# Recognizing a helical surface on a TNase-like protein

A helix that exposes greasy and aromatic side chains among charged ones poses a problem for any partner, which must cover nonpolar surface without stranding polar groups away from water. Here the helix belongs to a TNase-like domain-containing protein from a Gammaproteobacteria bacterium, and the partner is a 78-residue helical minibinder.

Target sequence: MISKNIKYCLIIFICLINVHCYAENITLEILSAKVIKVVDGDTVYLKHKEYGKLKIRLADIDAPEKDQPHGIDATNTLKKLIDKKPVKLKKITVDRYNRIVGIIYANDVEINYYLVRNGYAWCYDKYNKRVKIKYAENMARLEKIGLWSNQSESPIAPWVWRKNKGKKNE

Starting binder: SPFTPEEEKEEKRLNKEILRLLKEAMKLAKKQGKTKQYKLLEKIYNAYAAGKYGGDLEAVREFISLLKRLVEKYKAEQ

Structure prediction before any mutation:
Amino acid sequence: MISKNIKYCLIIFICLINVHCYAENITLEILSAKVIKVVDGDTVYLKHKEYGKLKIRLADIDAPEKDQPHGIDATNTLKKLIDKKPVKLKKITVDRYNRIVGIIYANDVEINYYLVRNGYAWCYDKYNKRVKIKYAENMARLEKIGLWSNQSESPIAPWVWRKNKGKKNE
Amino acid sequence: SPFTPEEEKEEKRLNKEILRLLKEAMKLAKKQGKTKQYKLLEKIYNAYAAGKYGGDLEAVREFISLLKRLVEKYKAEQ
Repeated sequence: MISKNIKYCLIIFICLINVHCYAENITLEILSAKVIKVVDGDTVYLKHKEYGKLKIRLADIDAPEKDQPHGIDATNTLKKLIDKKPVKLKKITVDRYNRIVGIIYANDVEINYYLVRNGYAWCYDKYNKRVKIKYAENMARLEKIGLWSNQSESPIAPWVWRKNKGKKNE
Repeated sequence: SPFTPEEEKEEKRLNKEILRLLKEAMKLAKKQGKTKQYKLLEKIYNAYAAGKYGGDLEAVREFISLLKRLVEKYKAEQ
């Protein structure tokens, strides 16, 4: 549980005495927000009514970088699914880059799972705590879809791609 | 906490079914010359047999459903 300190902001917005329970809403596990920008296949900006602009990194997955083979396809797919649309965000943690690491739901569909299941992203084993994401990757590979459709060349994982380009770990 | 005795029994049953389906898919893939899929199936089988996966019964049931469809697809390709 992140020690949430957005309590300051809520106290400012709420009269001191009458809203002792409002601080509990900062700790709500699921937030409703609107997607205002898709940065790449695993990074978006949301606009939340109270918390403003939020930078989200999709938990448990790693999509190809935009300059990587399949990266534009992953980005465009995520745009079609959620750009400019309402979503629900389940916050997991905040990373060292000040991004909210989370799970996004649109129309009752878990977007993180959908991207891996359809071959638009990898299960990111380093951080993944959910076995369903690994199963989704296994099935996409076995069914030869998306990233896995070209049987003559293996796709390069984004963490390998970033290392070869001299980019820091993301 | 998250595992009752009934849930543990069900998990073991479902894991046995996953291993059976993976073996069946491996046999079909080998017969059909699907070398890349065979190697991937073998890797998945070994990870399951070593207890690497587990703990989420709904995810396991979904995986079983997907594996059953894969096996039926391989059978249709014979």

The binder's second and third helices, with the loop between them, face a stretch of the target that includes Y135, M139 and L142. All structures and effects on binding are computed, so they are plausible estimates rather than measurements. Each design makes one swap in the baseline, the best design up to that point, and is compared with it.

## L40→Q

Following L40→Q, the target is predicted to be bound less well than by the starting binder. In helix 2, both leucine and glutamine lie against target R141 and L142, but a polar amide is probably a poorer partner for their hydrocarbon surfaces. A new hydrogen bond from binder K36 to the backbone of target Q151 does not make up the difference, and leucine stays.

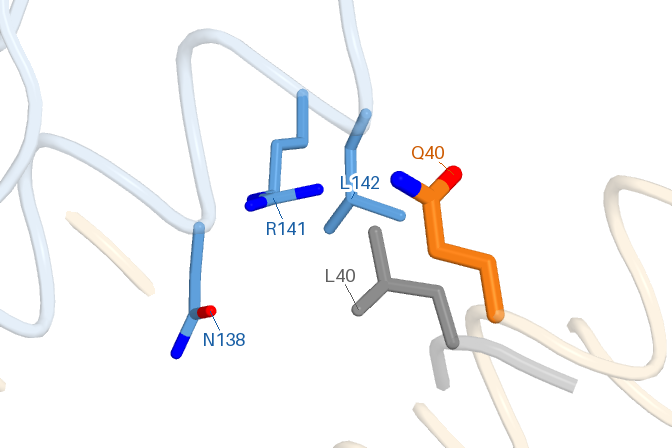
L40→Q beside target N138, R141 and L142, with the old side chain gray, the new one orange and target residues blue. Here and below, any dashes link polar atoms that lie close in one sampled model; the text counts only contacts that most of the models share.

## Y53→E

The modelled interaction of the Y53→E design keeps roughly the strength of the baseline. The loop tyrosine rests on target V131, K134 and Y135, whereas glutamate finds no lasting partner and the binder shifts position. The ring's contacts therefore seem dispensable, although the swap offers no advantage and is not kept.

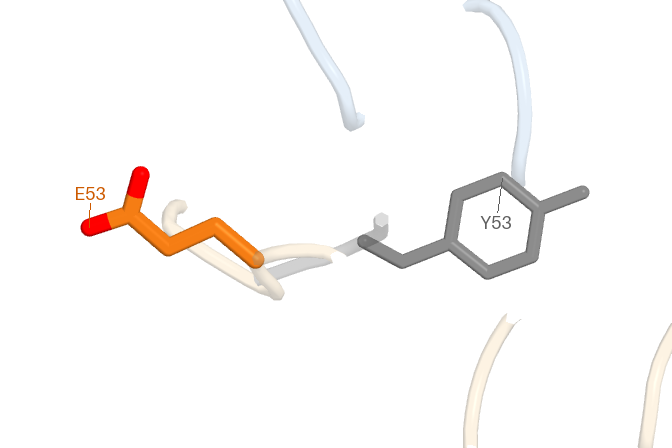
Y53→E, with the old binder laid onto the new pose and no target residue near enough to draw.

## V60→K

The V60→K design is predicted to bind more tightly than the baseline. Valine in helix 3 sits against target Y135, which lysine only grazes, and binder K36 gains a hydrogen bond to the backbone of target Q151. Lysine may suit a partly exposed position, but the contacts do not clearly explain the gain. K60 is carried forward.

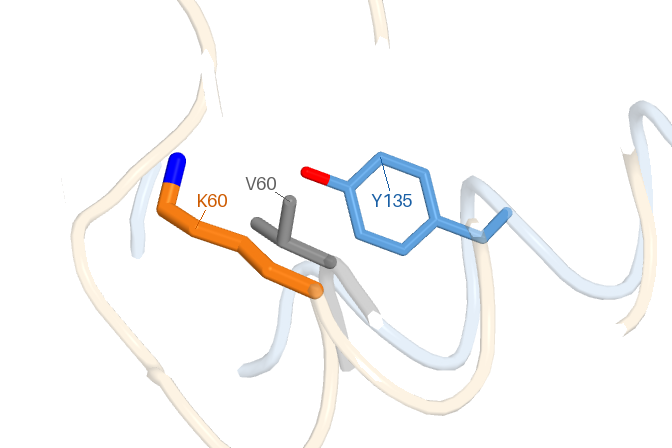
V60→K beside target Y135.

## Q37→Y

For Q37→Y, the computed verdict is a loss. Glutamine in helix 2 just reaches target L142 and K144, while tyrosine lies against K144 and Q151. Elsewhere, binder K60 settles onto target Y135, but binder L70 leaves target M139. The ring may buy contact at the rim at the expense of the fit nearby. Q37 stays.

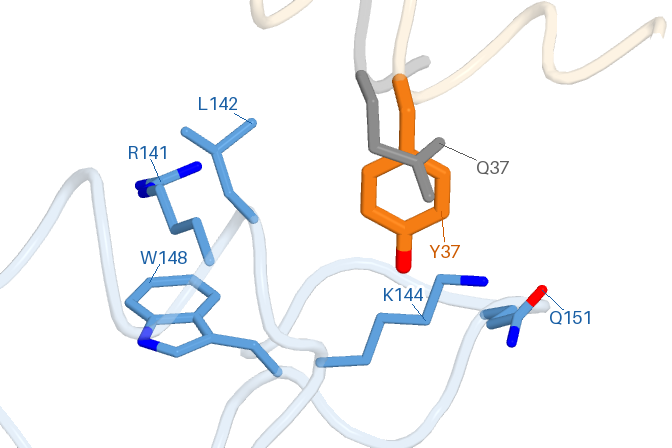
Q37→Y among target R141, L142, K144, W148 and Q151.

## F63→V

Adding F63→V to the binder is expected to make binding far weaker. Both side chains reach from helix 3 to target Y135 and M139, but valine presumably fills much less of the space between them. Binder L70 also loses target M139 and L142, and new contacts from binder D56, K60 and L66 do not compensate. The baseline retains F63.

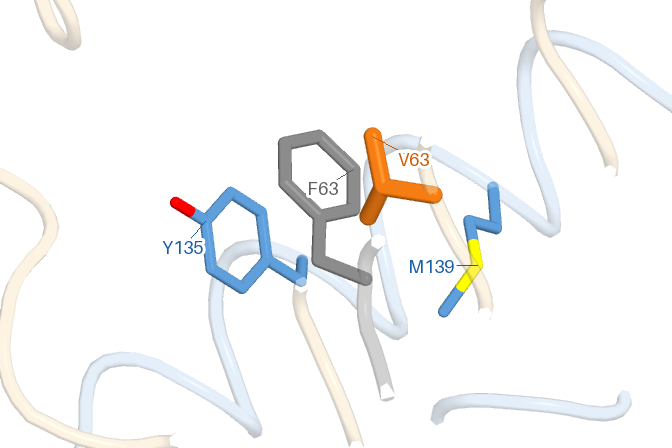
F63→V with target Y135 and M139.

## Y48→Q

Should the binder carry Y48→Q, its predicted affinity rises greatly. In the baseline, this helix 2 tyrosine leans against target Y135. Glutamine hydrogen-bonds to that residue instead, and the binder reseats: its I18 and K60 meet target Y135, and its F63 reaches target N138. Binder Y53 gives up a hydrogen bond to target N138, and binder L70 parts from target M139.

Either the new bond or the room freed by removing a ring could account for the gain. Q48 joins K60 in the baseline.

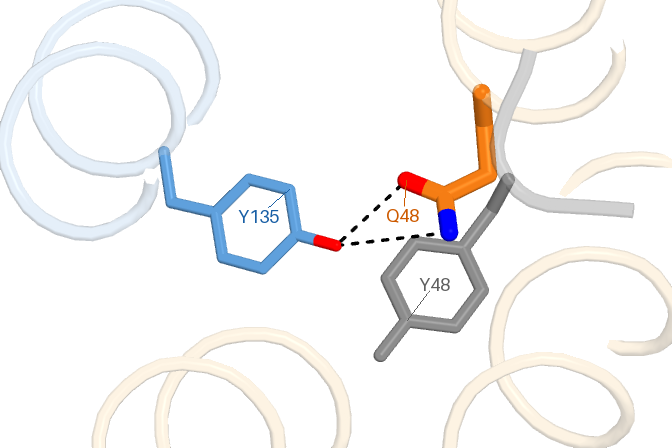
Y48→Q beside target Y135.

## L41→D

Following L41→D, the target is expected to be bound far less well. Leucine in helix 2 meets target L142, a pairing of two nonpolar side chains. With aspartate, the binder cannot be placed reliably, so its contacts are unknown. The likely obstacle is the cost of stripping water from a carboxylate beside a leucine. L41 stays.

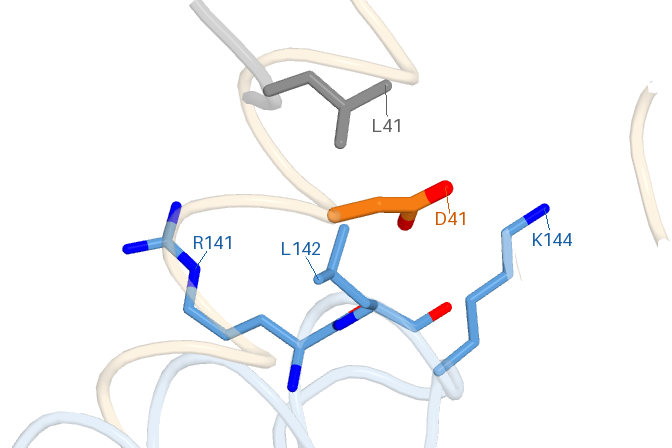
L41→D laid onto the earlier design's pose, near target R141, L142 and K144.

## K36→D

The predicted interaction of the K36→D design is about as strong as the baseline's. Lysine in helix 2 donates a hydrogen bond to the backbone of target Q151, while aspartate makes no persistent contact. The bond probably adds little because water can satisfy both partners. The swap is not adopted.

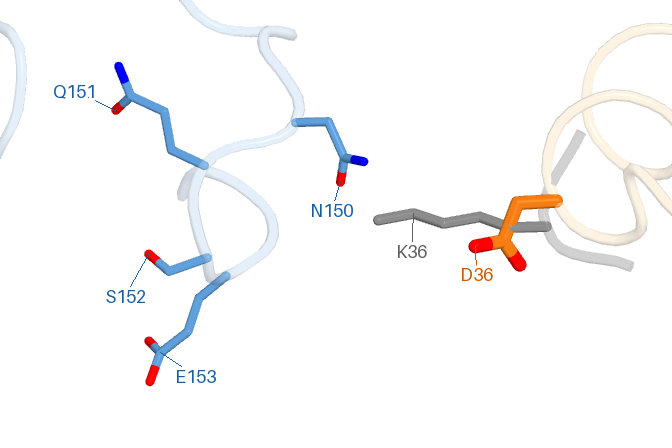
K36→D near target N150, Q151, S152 and E153.

## K36→N

The K36→N design is modelled as binding about as tightly as the baseline. Asparagine also forfeits the bond to target Q151 and finds no replacement. Positive, negative and neutral side chains thus fare alike, which suggests that charge matters little here. K36 remains.

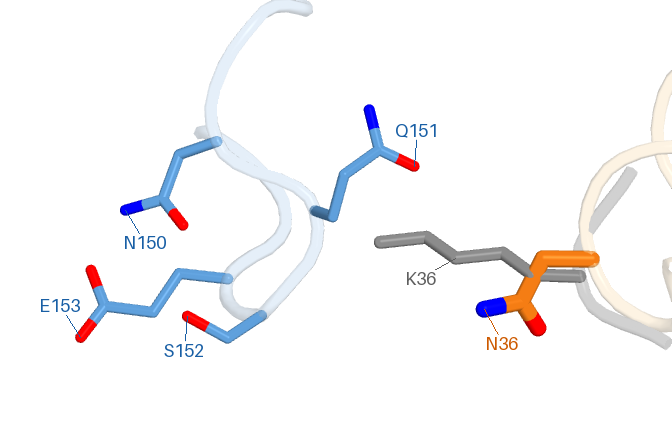
K36→N near target N150, Q151, S152 and E153.

## D56→W

For D56→W, the prediction is a loss. The binder's loop aspartate touches target V131, and tryptophan spreads across R130, V131 and K132. Broader contact evidently need not help. A bulky indole may sit poorly on this charged edge, or the acid may have complemented the nearby basic side chains. D56 stays.

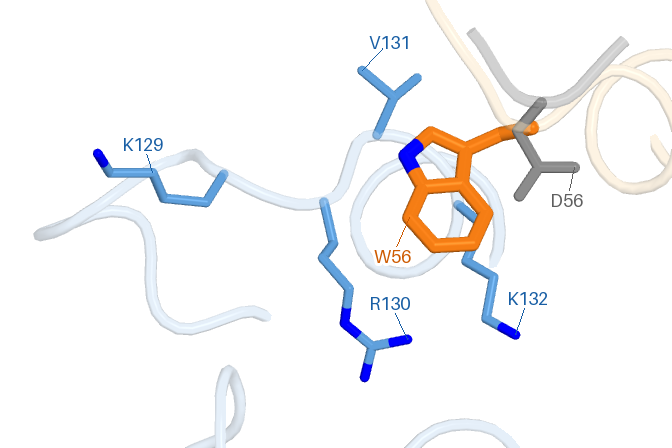
D56→W beside target K129, R130, V131 and K132.

## L67→I

Adding L67→I should leave predicted binding essentially unchanged. Leucine in helix 3 only brushes target L142, and isoleucine loses even that. The position appears too marginal for a change in branching to matter, and the baseline stands.

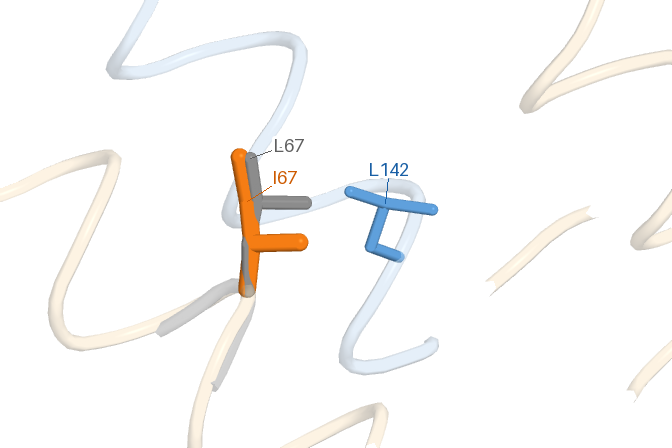
L67→I near target L142.

## I18→L

Should the binder carry I18→L, its computed affinity holds about steady. Isoleucine reaches from helix 1 to target Y135, which leucine touches more lightly. Meanwhile binder Y53 gains a hydrogen bond to target N138, and binder L66 meets target R117. These adjustments may offset one another. I18 is retained.

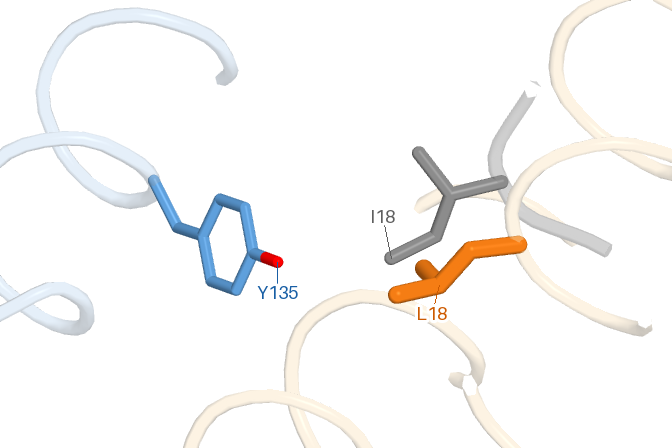
I18→L beside target Y135.

## Q48→L

Following Q48→L, the target is predicted to be bound about as well as by the baseline. Leucine merely skims target Y135 and cannot hydrogen-bond to it, though binder K60 now does. Among other rearrangements, binder A59 gains contact with Y135 and binder I18 loses it.

Since leucine serves as well as glutamine, the earlier gain probably owes more to removing the tyrosine ring than to glutamine's particular bond. Q48 stays.

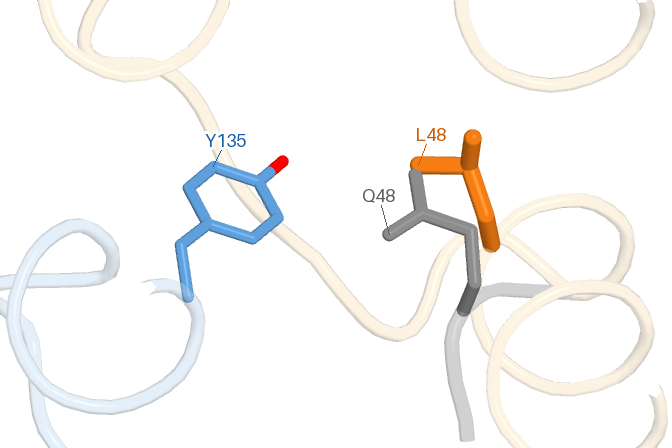
Q48→L beside target Y135.

## Y53→Q

The modelled interaction of the Y53→Q design roughly matches the baseline's. Tyrosine lies against target V131 and K134, whereas glutamine makes only glancing contact with V131 and Y135. Binder K60 gains a hydrogen bond to target Y135. As with glutamate, the loop seems to manage without its ring, but the swap is not taken forward.

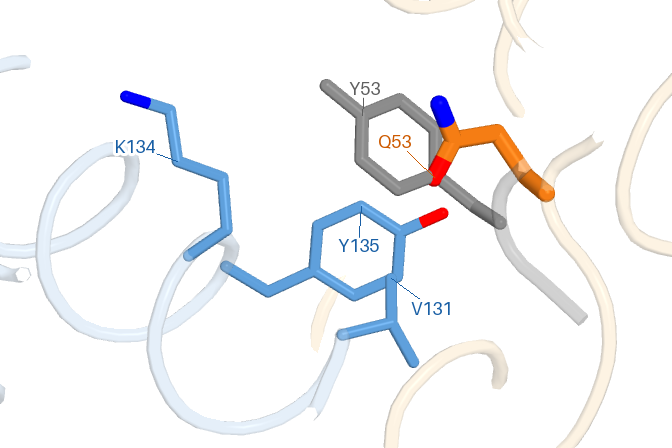
Y53→Q with target V131, K134 and Y135.

## A59→G

The A59→G design is expected to bind about as tightly as the baseline. Alanine in helix 3 rests on target K132, while glycine scarcely reaches K132 and Y135. Binder D56 gains hydrogen bonds to the backbone of target V131 and K132, perhaps balancing the contacts lost by binder I18 and F63. A59 remains.

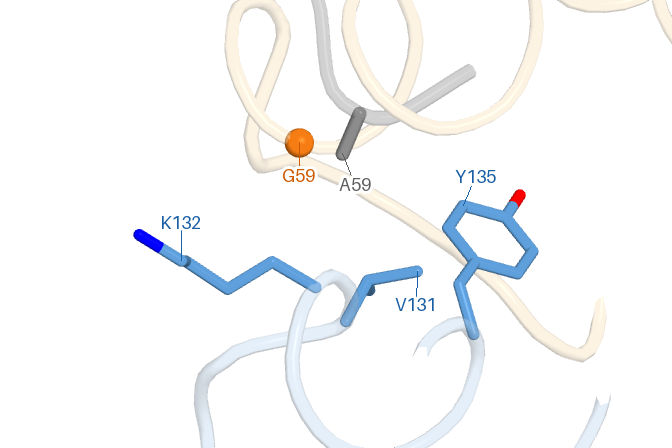
A59→G with target V131, K132 and Y135.

## L66→F

For L66→F, the computed verdict is a gain. From helix 3, both residues contact target M139, L142 and E143. With the partners unchanged, the likely difference is fit: a broad, rigid ring may cover the methionine and leucine more completely. F66 enters the baseline.

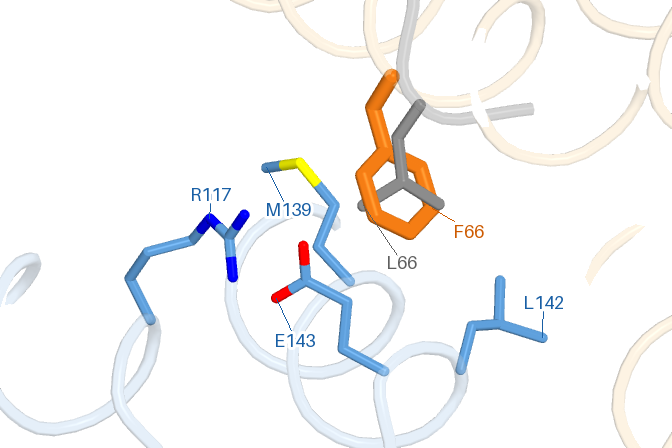
L66→F among target R117, M139, L142 and E143.

## E62→A

Adding E62→A is predicted to make no appreciable difference to binding. Glutamate in helix 3 accepts a hydrogen bond from target Y113, and alanine has no stable contact with the target. This looks like another polar bond worth little more than the bonds to water it replaces. E62 is kept.

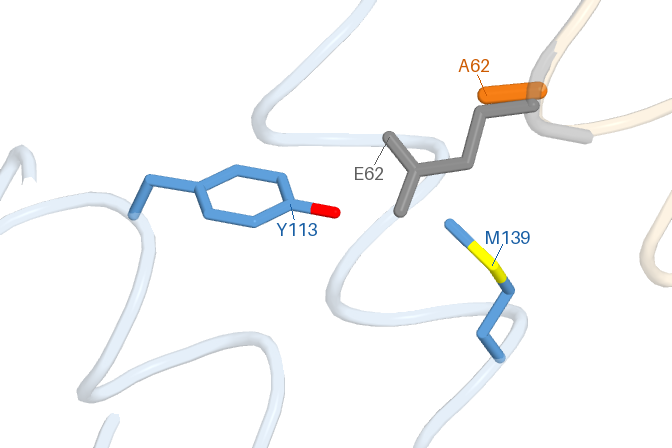
E62→A near target Y113 and M139.

## F66→M

Should the binder carry F66→M, its predicted affinity falls. Methionine keeps the same target partners, M139, L142 and E143, and binder E62 adds contact with M139. Both leucine and methionine trail phenylalanine, suggesting that this patch rewards the size and shape of the ring beyond simple greasiness. F66 stays.

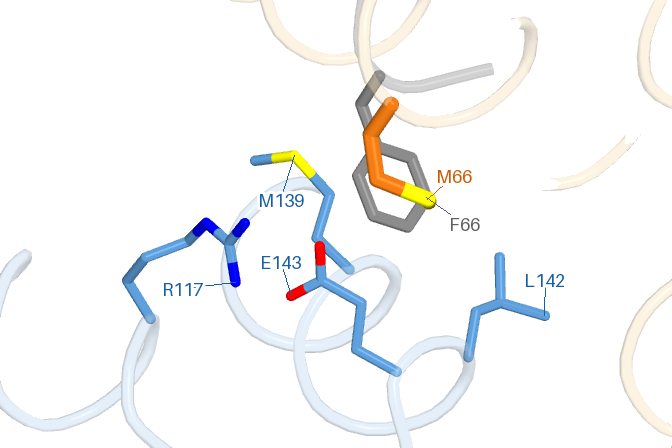
F66→M among target R117, M139, L142 and E143.

## The final design: V60→K, Y48→Q and L66→F

The best design overall carries these three swaps. It is predicted to bind far better than the starting binder, and its interface is modelled with confidence.

Final binder: SPFTPEEEKEEKRLNKEILRLLKEAMKLAKKQGKTKQYKLLEKIYNAQAAGKYGGDLEAKREFISFLKRLVEKYKAEQ

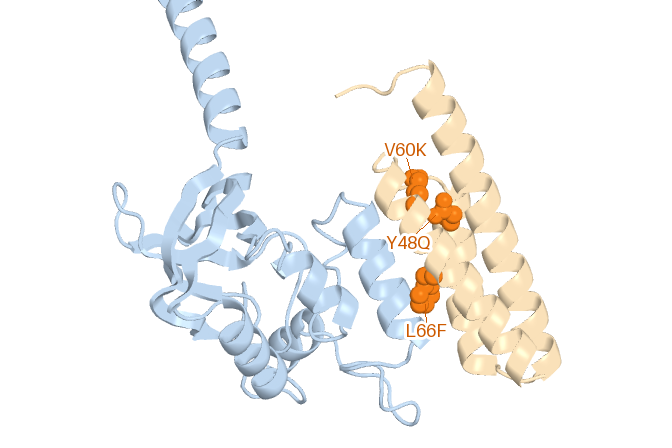
The whole final complex, with the target pale blue, the binder pale orange and the side chains changed from the start as orange spheres.

## What this target wants

The predictions favor a nonpolar core laid over target Y135, M139 and L142. On the binder, that means leucines at 40 and 41 and phenylalanines at 63 and 66, with I44 and L70 adding contacts that were not tested by swaps. Beside target Y135, they favor glutamine or leucine over tyrosine at binder position 48, and lysine over valine at 60.

They disfavor a polar side chain at binder position 40, a flexible methionine in place of the ring at 66, and large aromatics at rim positions 37 and 56. The largest predicted penalties come from an acid at 41 and a small side chain at 63. Binder positions 18, 36, 53, 59, 62 and 67 tolerate the swaps tried, so modelled binding appears to depend more on how the core fits than on any single hydrogen bond around it.